# Designing a minibinder against a Sphingomonas response regulator

The target was a DNA-binding NarL/FixJ family response regulator from Sphingomonas, possibly just one domain of it: MTELTLKGCSILVVEDEYLLAEELSAALAAESVQVVGPAATVEQGTAFLRDTPRLNGAILDVNLRGEPVFDLADMLAEQGVPFMFTTGYDASIIPDRFTHVARYEKPLRMSQIIKTMGQLSYDMKV

The starting design was a 64-residue minibinder: SVDVKKLAKELLEYARKYAGKVGKEETAIRKSEPNRAAIELAQEMSPEEREFMKSVMREVLEIL

In silico complex, binder last:
């Protein structure tokens, strides 16, 4: 039986809406995750990725205002860090290279986010 | 409460000053600048302070 747990994982949150960023952070912290960030910009997210030697996952807002989050996603993929996308009201075009990446439309259900990150983080631990 | 509304206005003034320091017009400050400022400030806050900041941010969004 596979055990899915986030306890002890470090997860980067990139989200530029404060209330949502705090809701995500609180949900992850309730699972004993070390939340990295939240980062409100791609630049902040990149700095956190650089400064966190063992990042276990990331949650990336596709609708980060004015910045393409996909460059950060490329960096995460290059380093083998699993991640998922969240999307806003507008249909966002996610590049074909990420079509296999989990994505969830806002408004988010935190239990679903936790479950998905648990599955992604387990794959990294194995 | 009155404290929450006061702090919401102070956060908006702080966000306006930040935008001015980077050369942005005051009218370019919308919901994104207060949200970004709050995220940066919250990184050094306790859990209690973050809960209070949620109340502040709800007031900020009503002002805007």

The site combined helical target residues, including Y18, L19, E22, Q44 and F48, with loops at E15 to E17, G37 to T41 and around R65. The binder's second helix lay across the loops and Y18, while its third helix met Y18, L19 and E22. All structures and binding effects described here were predicted by computer, not measured in a lab. Each mutant carried one swap and was compared with the incumbent, the best design up to that point.

1. Swapping R to Q at position 36, in the second helix, gave what was expected to be a weaker binder. Arginine had rested against the target's A40 and T41, whereas the glutamine mutant could not be placed reliably. The shorter, neutral side chain may have covered that loop less well.

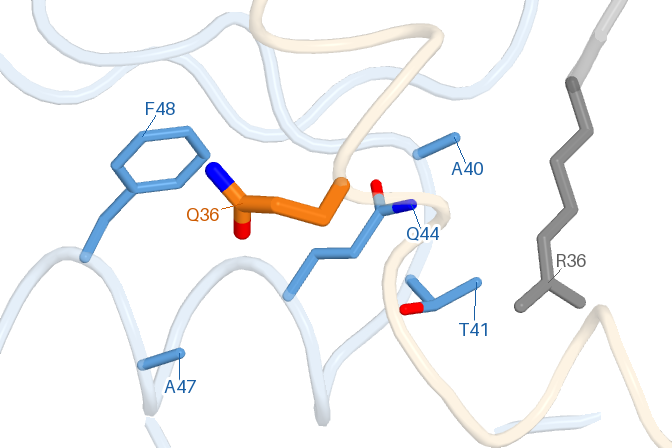
R to Q at position 36 on the earlier pose, with the old side chain gray, the new one orange, and target residues A40, T41, Q44, A47 and F48 blue. The close-ups each come from a single predicted structure, whose polar contacts are dashed; some don't hold up in repeat predictions, and the text doesn't count them.

2. With M to L at position 53, in the third helix, predicted binding stayed about the same, and methionine was kept. It had packed against the target's Y18. Leucine is similarly hydrophobic and might do the same job, but the mutant's placement was too uncertain to tell.

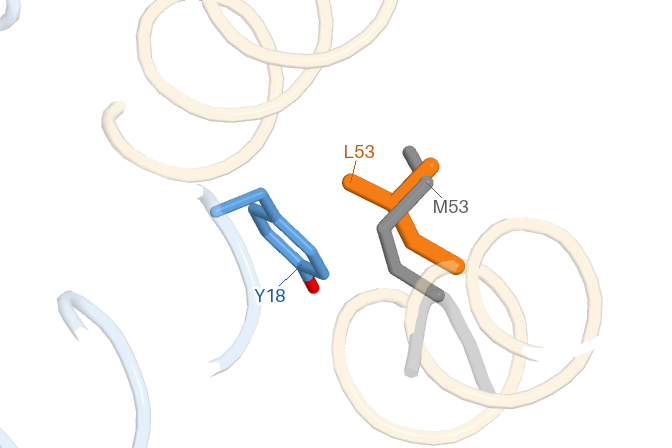
M to L at position 53, beside target Y18.

3. The mutant with R to H at position 36 was expected to bind about as well as the incumbent and was not adopted. Histidine kept the contact with the target's A40 but lost T41. Since histidine is mostly neutral, a positive charge seemed dispensable, and its ring may have offered packing that glutamine could not.

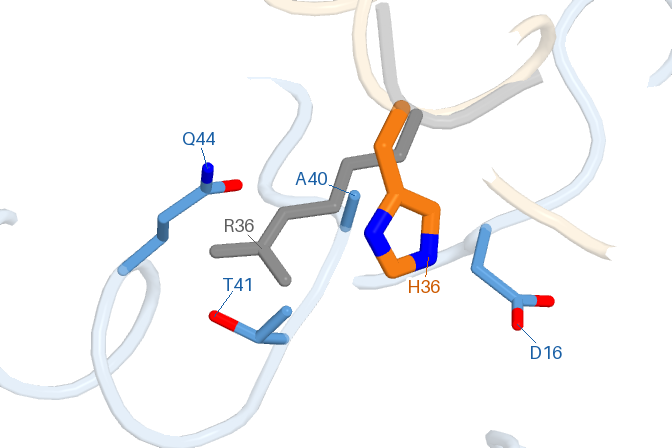
R to H at position 36, with target D16, A40, T41 and Q44.

4. Changing R to E at position 50, in the third helix, was expected to make a weaker binder. Arginine had formed a salt bridge with the target's E22, while its backbone hydrogen-bonded to Y18. No dependable pose emerged for the mutant, but glutamate facing E22 would plausibly turn attraction into repulsion.

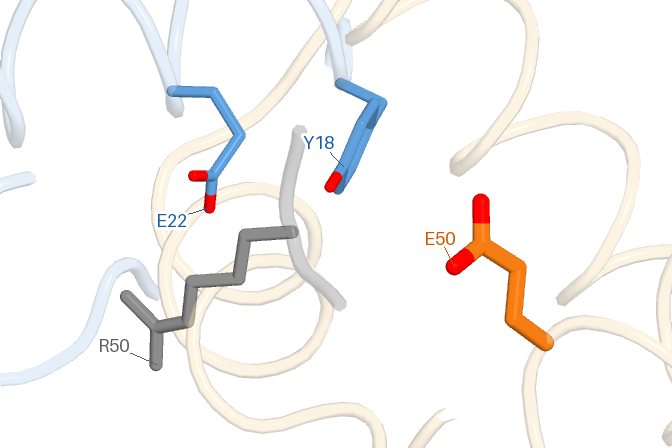
R to E at position 50, overlaid on the earlier pose with target Y18 and E22.

5. The swap of I to V at position 39, in the second helix, was expected to yield a far stronger binder, which became the incumbent. Valine, one carbon smaller, kept isoleucine's packing against the target's D16, Y18, P38 and A40 but no longer reached A21. Elsewhere, binder K54 gained contact with Y18 and E22, and binder R58 with L19. The binder also lost hydrogen bonds from E40 and Q43, and its A42 left Y18. Perhaps the smaller side chain let the third helix settle closer to the target.

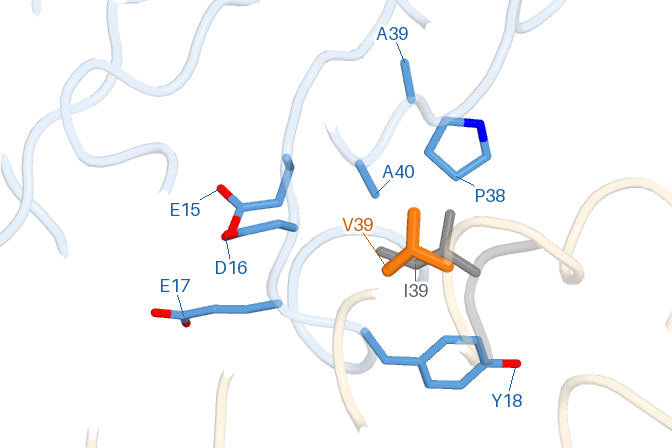
I to V at position 39, among target E15 to Y18 and P38 to A40.

6. After S to A at position 32, in the second helix, the design was expected to be a far weaker binder. Serine had touched the target's R65, while alanine found no lasting partner. Binder R58 also lost L19, although new contacts appeared, including a salt bridge from binder R36 to target E67. The cost may have come from this wider rearrangement more than from the missing hydroxyl itself.

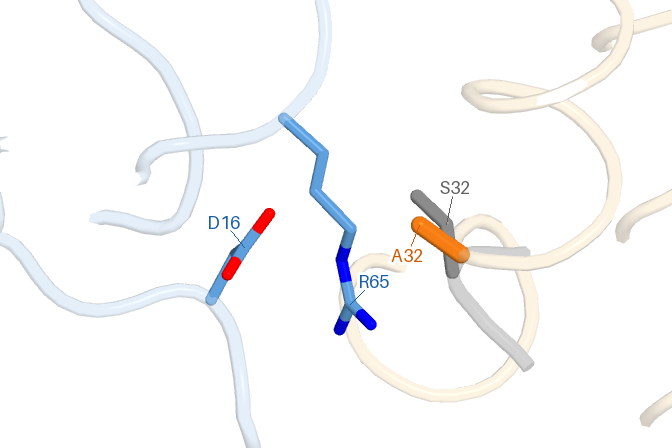
S to A at position 32, near target D16 and R65.

7. Replacing N with L at position 35, in the second helix, was expected to produce a much weaker binder. Asparagine had packed against the target's E17 and hydrogen-bonded to the backbone of Y18. Leucine is similar in size but cannot make that side-chain bond, a likely reason for the loss, though the mutant had no trustworthy pose to confirm it.

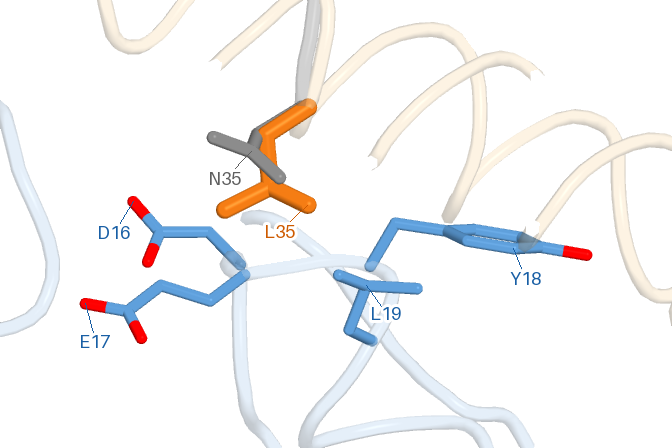
N to L at position 35, overlaid on the earlier pose with target D16 to L19.

8. The mutant carrying K to L at position 5, in the first helix, was expected to be a stronger binder and took over as incumbent. Neither residue made steady contact with the target, so the contacts did not explain the gain. Leucine may have helped the binder's own fold.

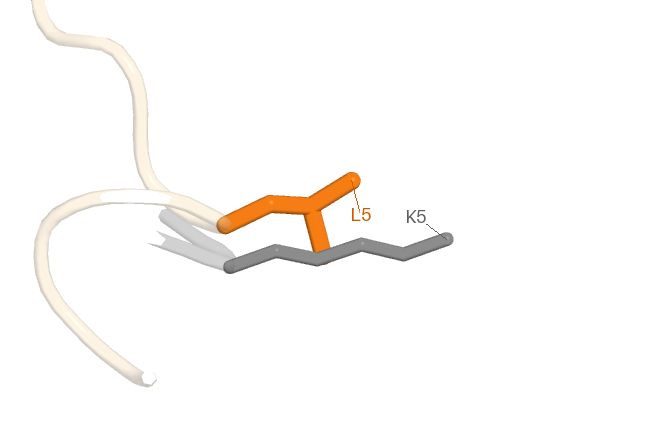
K to L at position 5, with no target residue close enough to draw.

9. Going from V to K at position 39 was expected to leave a far weaker binder. In the incumbent, valine nestled among the target's D16, Y18, P38, A39 and A40. The lysine mutant's position was unresolved, but a long, charged side chain probably fitted this compact, largely nonpolar spot poorly, even with D16 nearby.

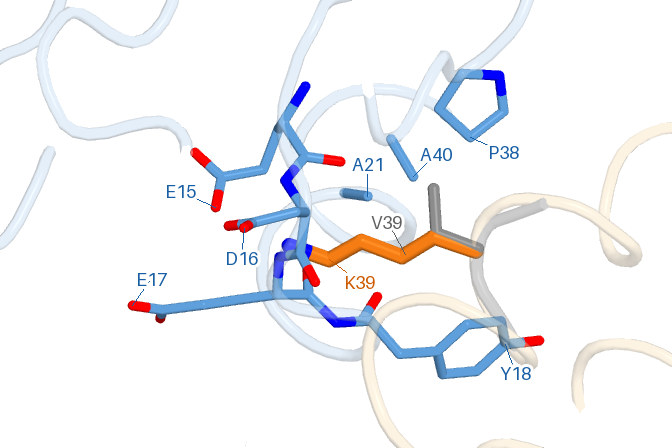
V to K at position 39, overlaid on the earlier pose with target residues including D16, Y18, P38 and A40.

10. With Q to H at position 43, in the second helix, the design was expected to be a stronger binder, and the swap was carried forward. Both residues leaned on the target's F48. The partner was unchanged, but histidine's flat aromatic ring may have suited phenylalanine better than a flexible amide side chain did.

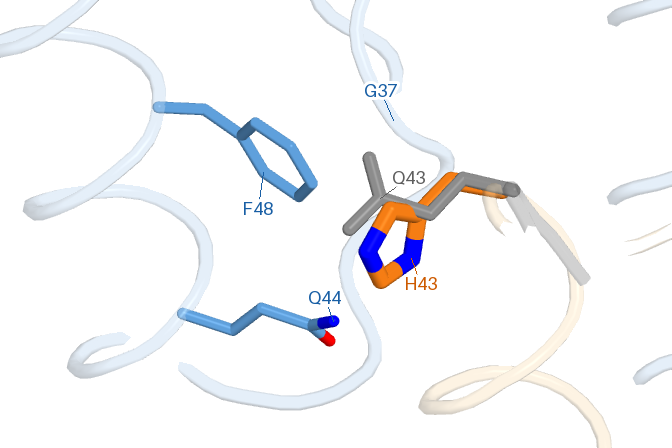
Q to H at position 43, with target G37, Q44 and F48.

11. Swapping A to V at position 37 made no real difference to predicted binding, so the incumbent stood. Although this position lay in the second helix, neither side chain consistently touched the target, and the extra bulk apparently had nothing there to grip.

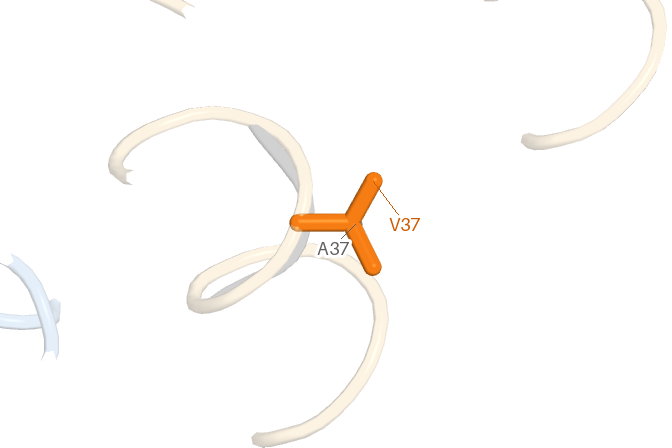
A to V at position 37, with no target residue in range.

12. Tried on the current incumbent, S to A at position 32 was expected to give neither a stronger nor a weaker binder, and serine stayed. This time alanine preserved the contact with the target's R65. The binder had acquired L5 and H43 since mutant 6, suggesting that the swap's effect depended on the surrounding design and that the hydroxyl was not essential.

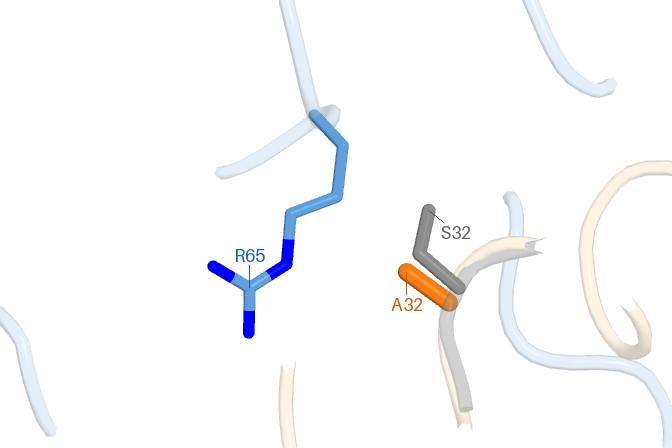
S to A at position 32, beside target R65.

13. The change of R to Y at position 30, in the second helix, was expected to make a far weaker binder. Arginine had no regular target partner, while tyrosine reached E17. Other contacts formed too, but binder N35 lost E17, binder K54 lost Y18, and the backbone of binder R50 lost its hydrogen bond to Y18. The bulky ring seemed to win its contact by disturbing more useful ones.

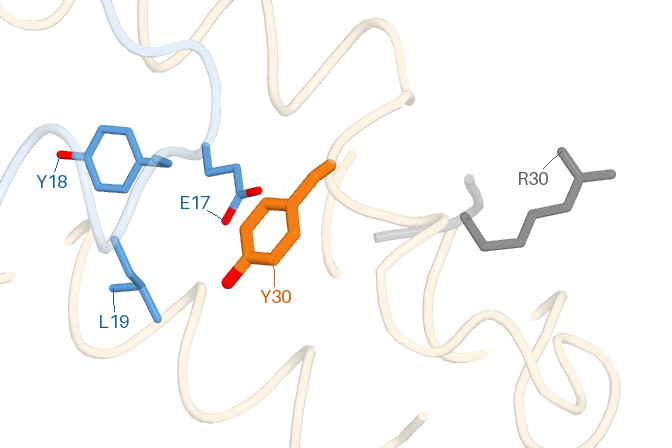
R to Y at position 30, with the old binder overlaid on the new pose beside target E17, Y18 and L19.

14. For E to D at position 49, in the third helix, expected binding was essentially unchanged, and the swap was dropped. Aspartate kept the negative charge on a shorter side chain, and neither residue steadily engaged the target.

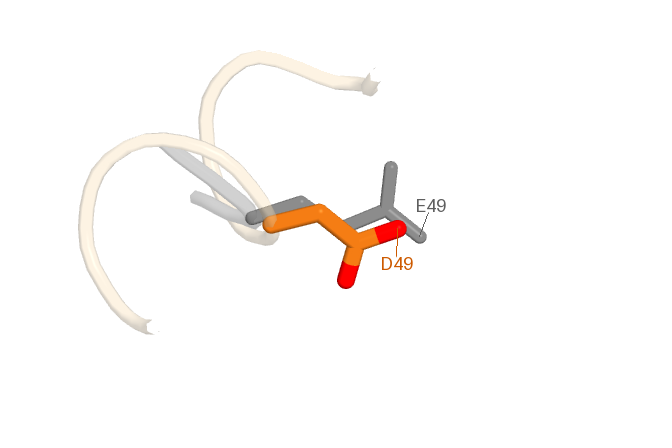
E to D at position 49, with no target residue near enough to show.

15. The mutant with S to V at position 32 was expected to bind on a par with the incumbent, which remained in place. Valine lay against the target's R65 as serine had. Binder R36 also gained contact with R65, and binder M57 with L19, but the added packing brought no clear predicted benefit.

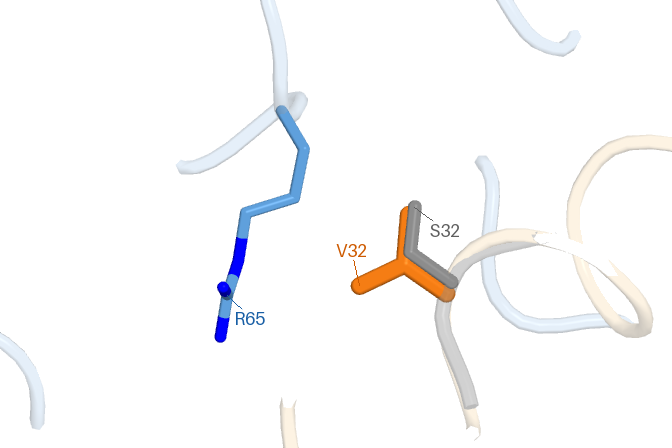
S to V at position 32, next to target R65.

16. Turning S to G at position 55, in the third helix, left predicted binding about level, and serine was retained. Neither residue held a target contact. Glycine tends to loosen helices, and neighboring K54 did lose touch with the target's Y18, but at no evident cost.

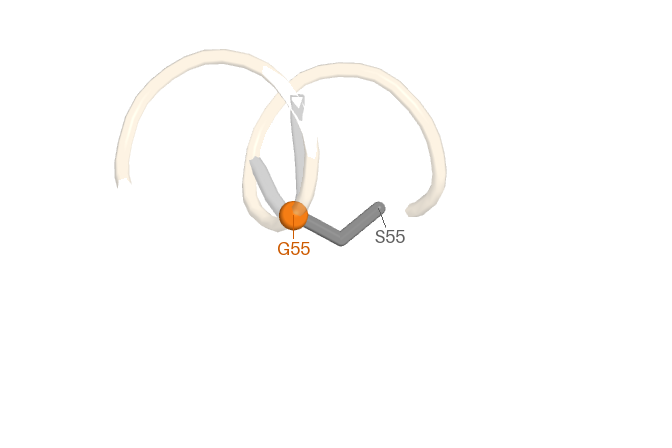
S to G at position 55, with no target residue within drawing distance.

17. With K to R at position 9, in the first helix, the mutant was expected to be a comparable binder and was not kept. One positive side chain replaced another, and neither made persistent contact with the target.

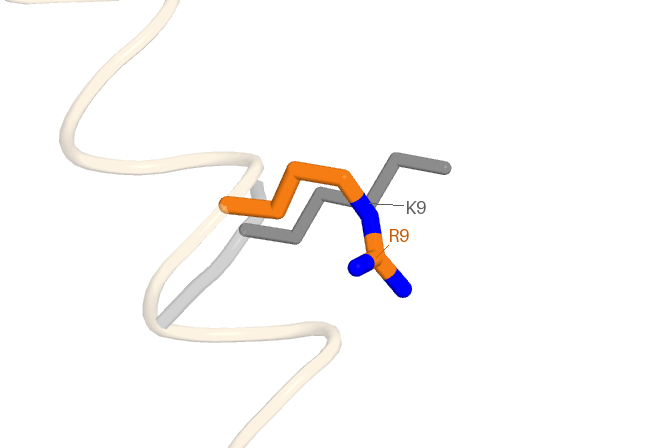
K to R at position 9, with no target residue close by.

The best design combined K to L at position 5, I to V at position 39 and Q to H at position 43. Its interface was modelled with confidence, and it was expected to be a far stronger binder than the starting design.

Its sequence was: SVDVLKLAKELLEYARKYAGKVGKEETAIRKSEPNRAAVELAHEMSPEEREFMKSVMREVLEIL

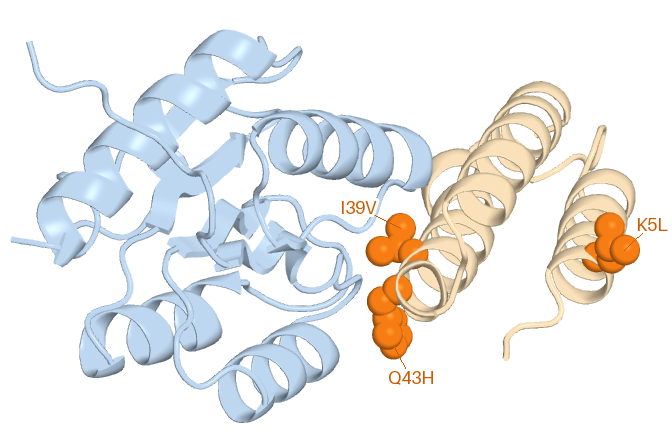
The final complex, with the target pale blue, the binder pale orange and the side chains that differ from the start as orange spheres.

The predictions favored a binder that surrounded the target's Y18. From the second helix, that meant a small hydrophobic valine at position 39, fitted between Y18 and the P38 to A40 loop, and an asparagine at 35 to hydrogen-bond to the Y18 backbone, with A38 alongside. From the third helix, M53, K54 and M57 covered Y18, K54 and R58 met L19, and a positive R50 paired with the target's E22.

Toward the edges, the models preferred histidine at binder position 43 against the target's F48, and arginine or histidine at 36. Position 32 accepted serine, alanine or valine in designs where it still touched the target's R65. Leucine at 5 helped from outside the interface, while the swaps at 9, 37, 49 and 55 changed little. The predictions argued against lysine at 39, leucine at 35, glutamate at 50, glutamine at 36, and a tyrosine at 30 that added contacts at the expense of those around the target's Y18.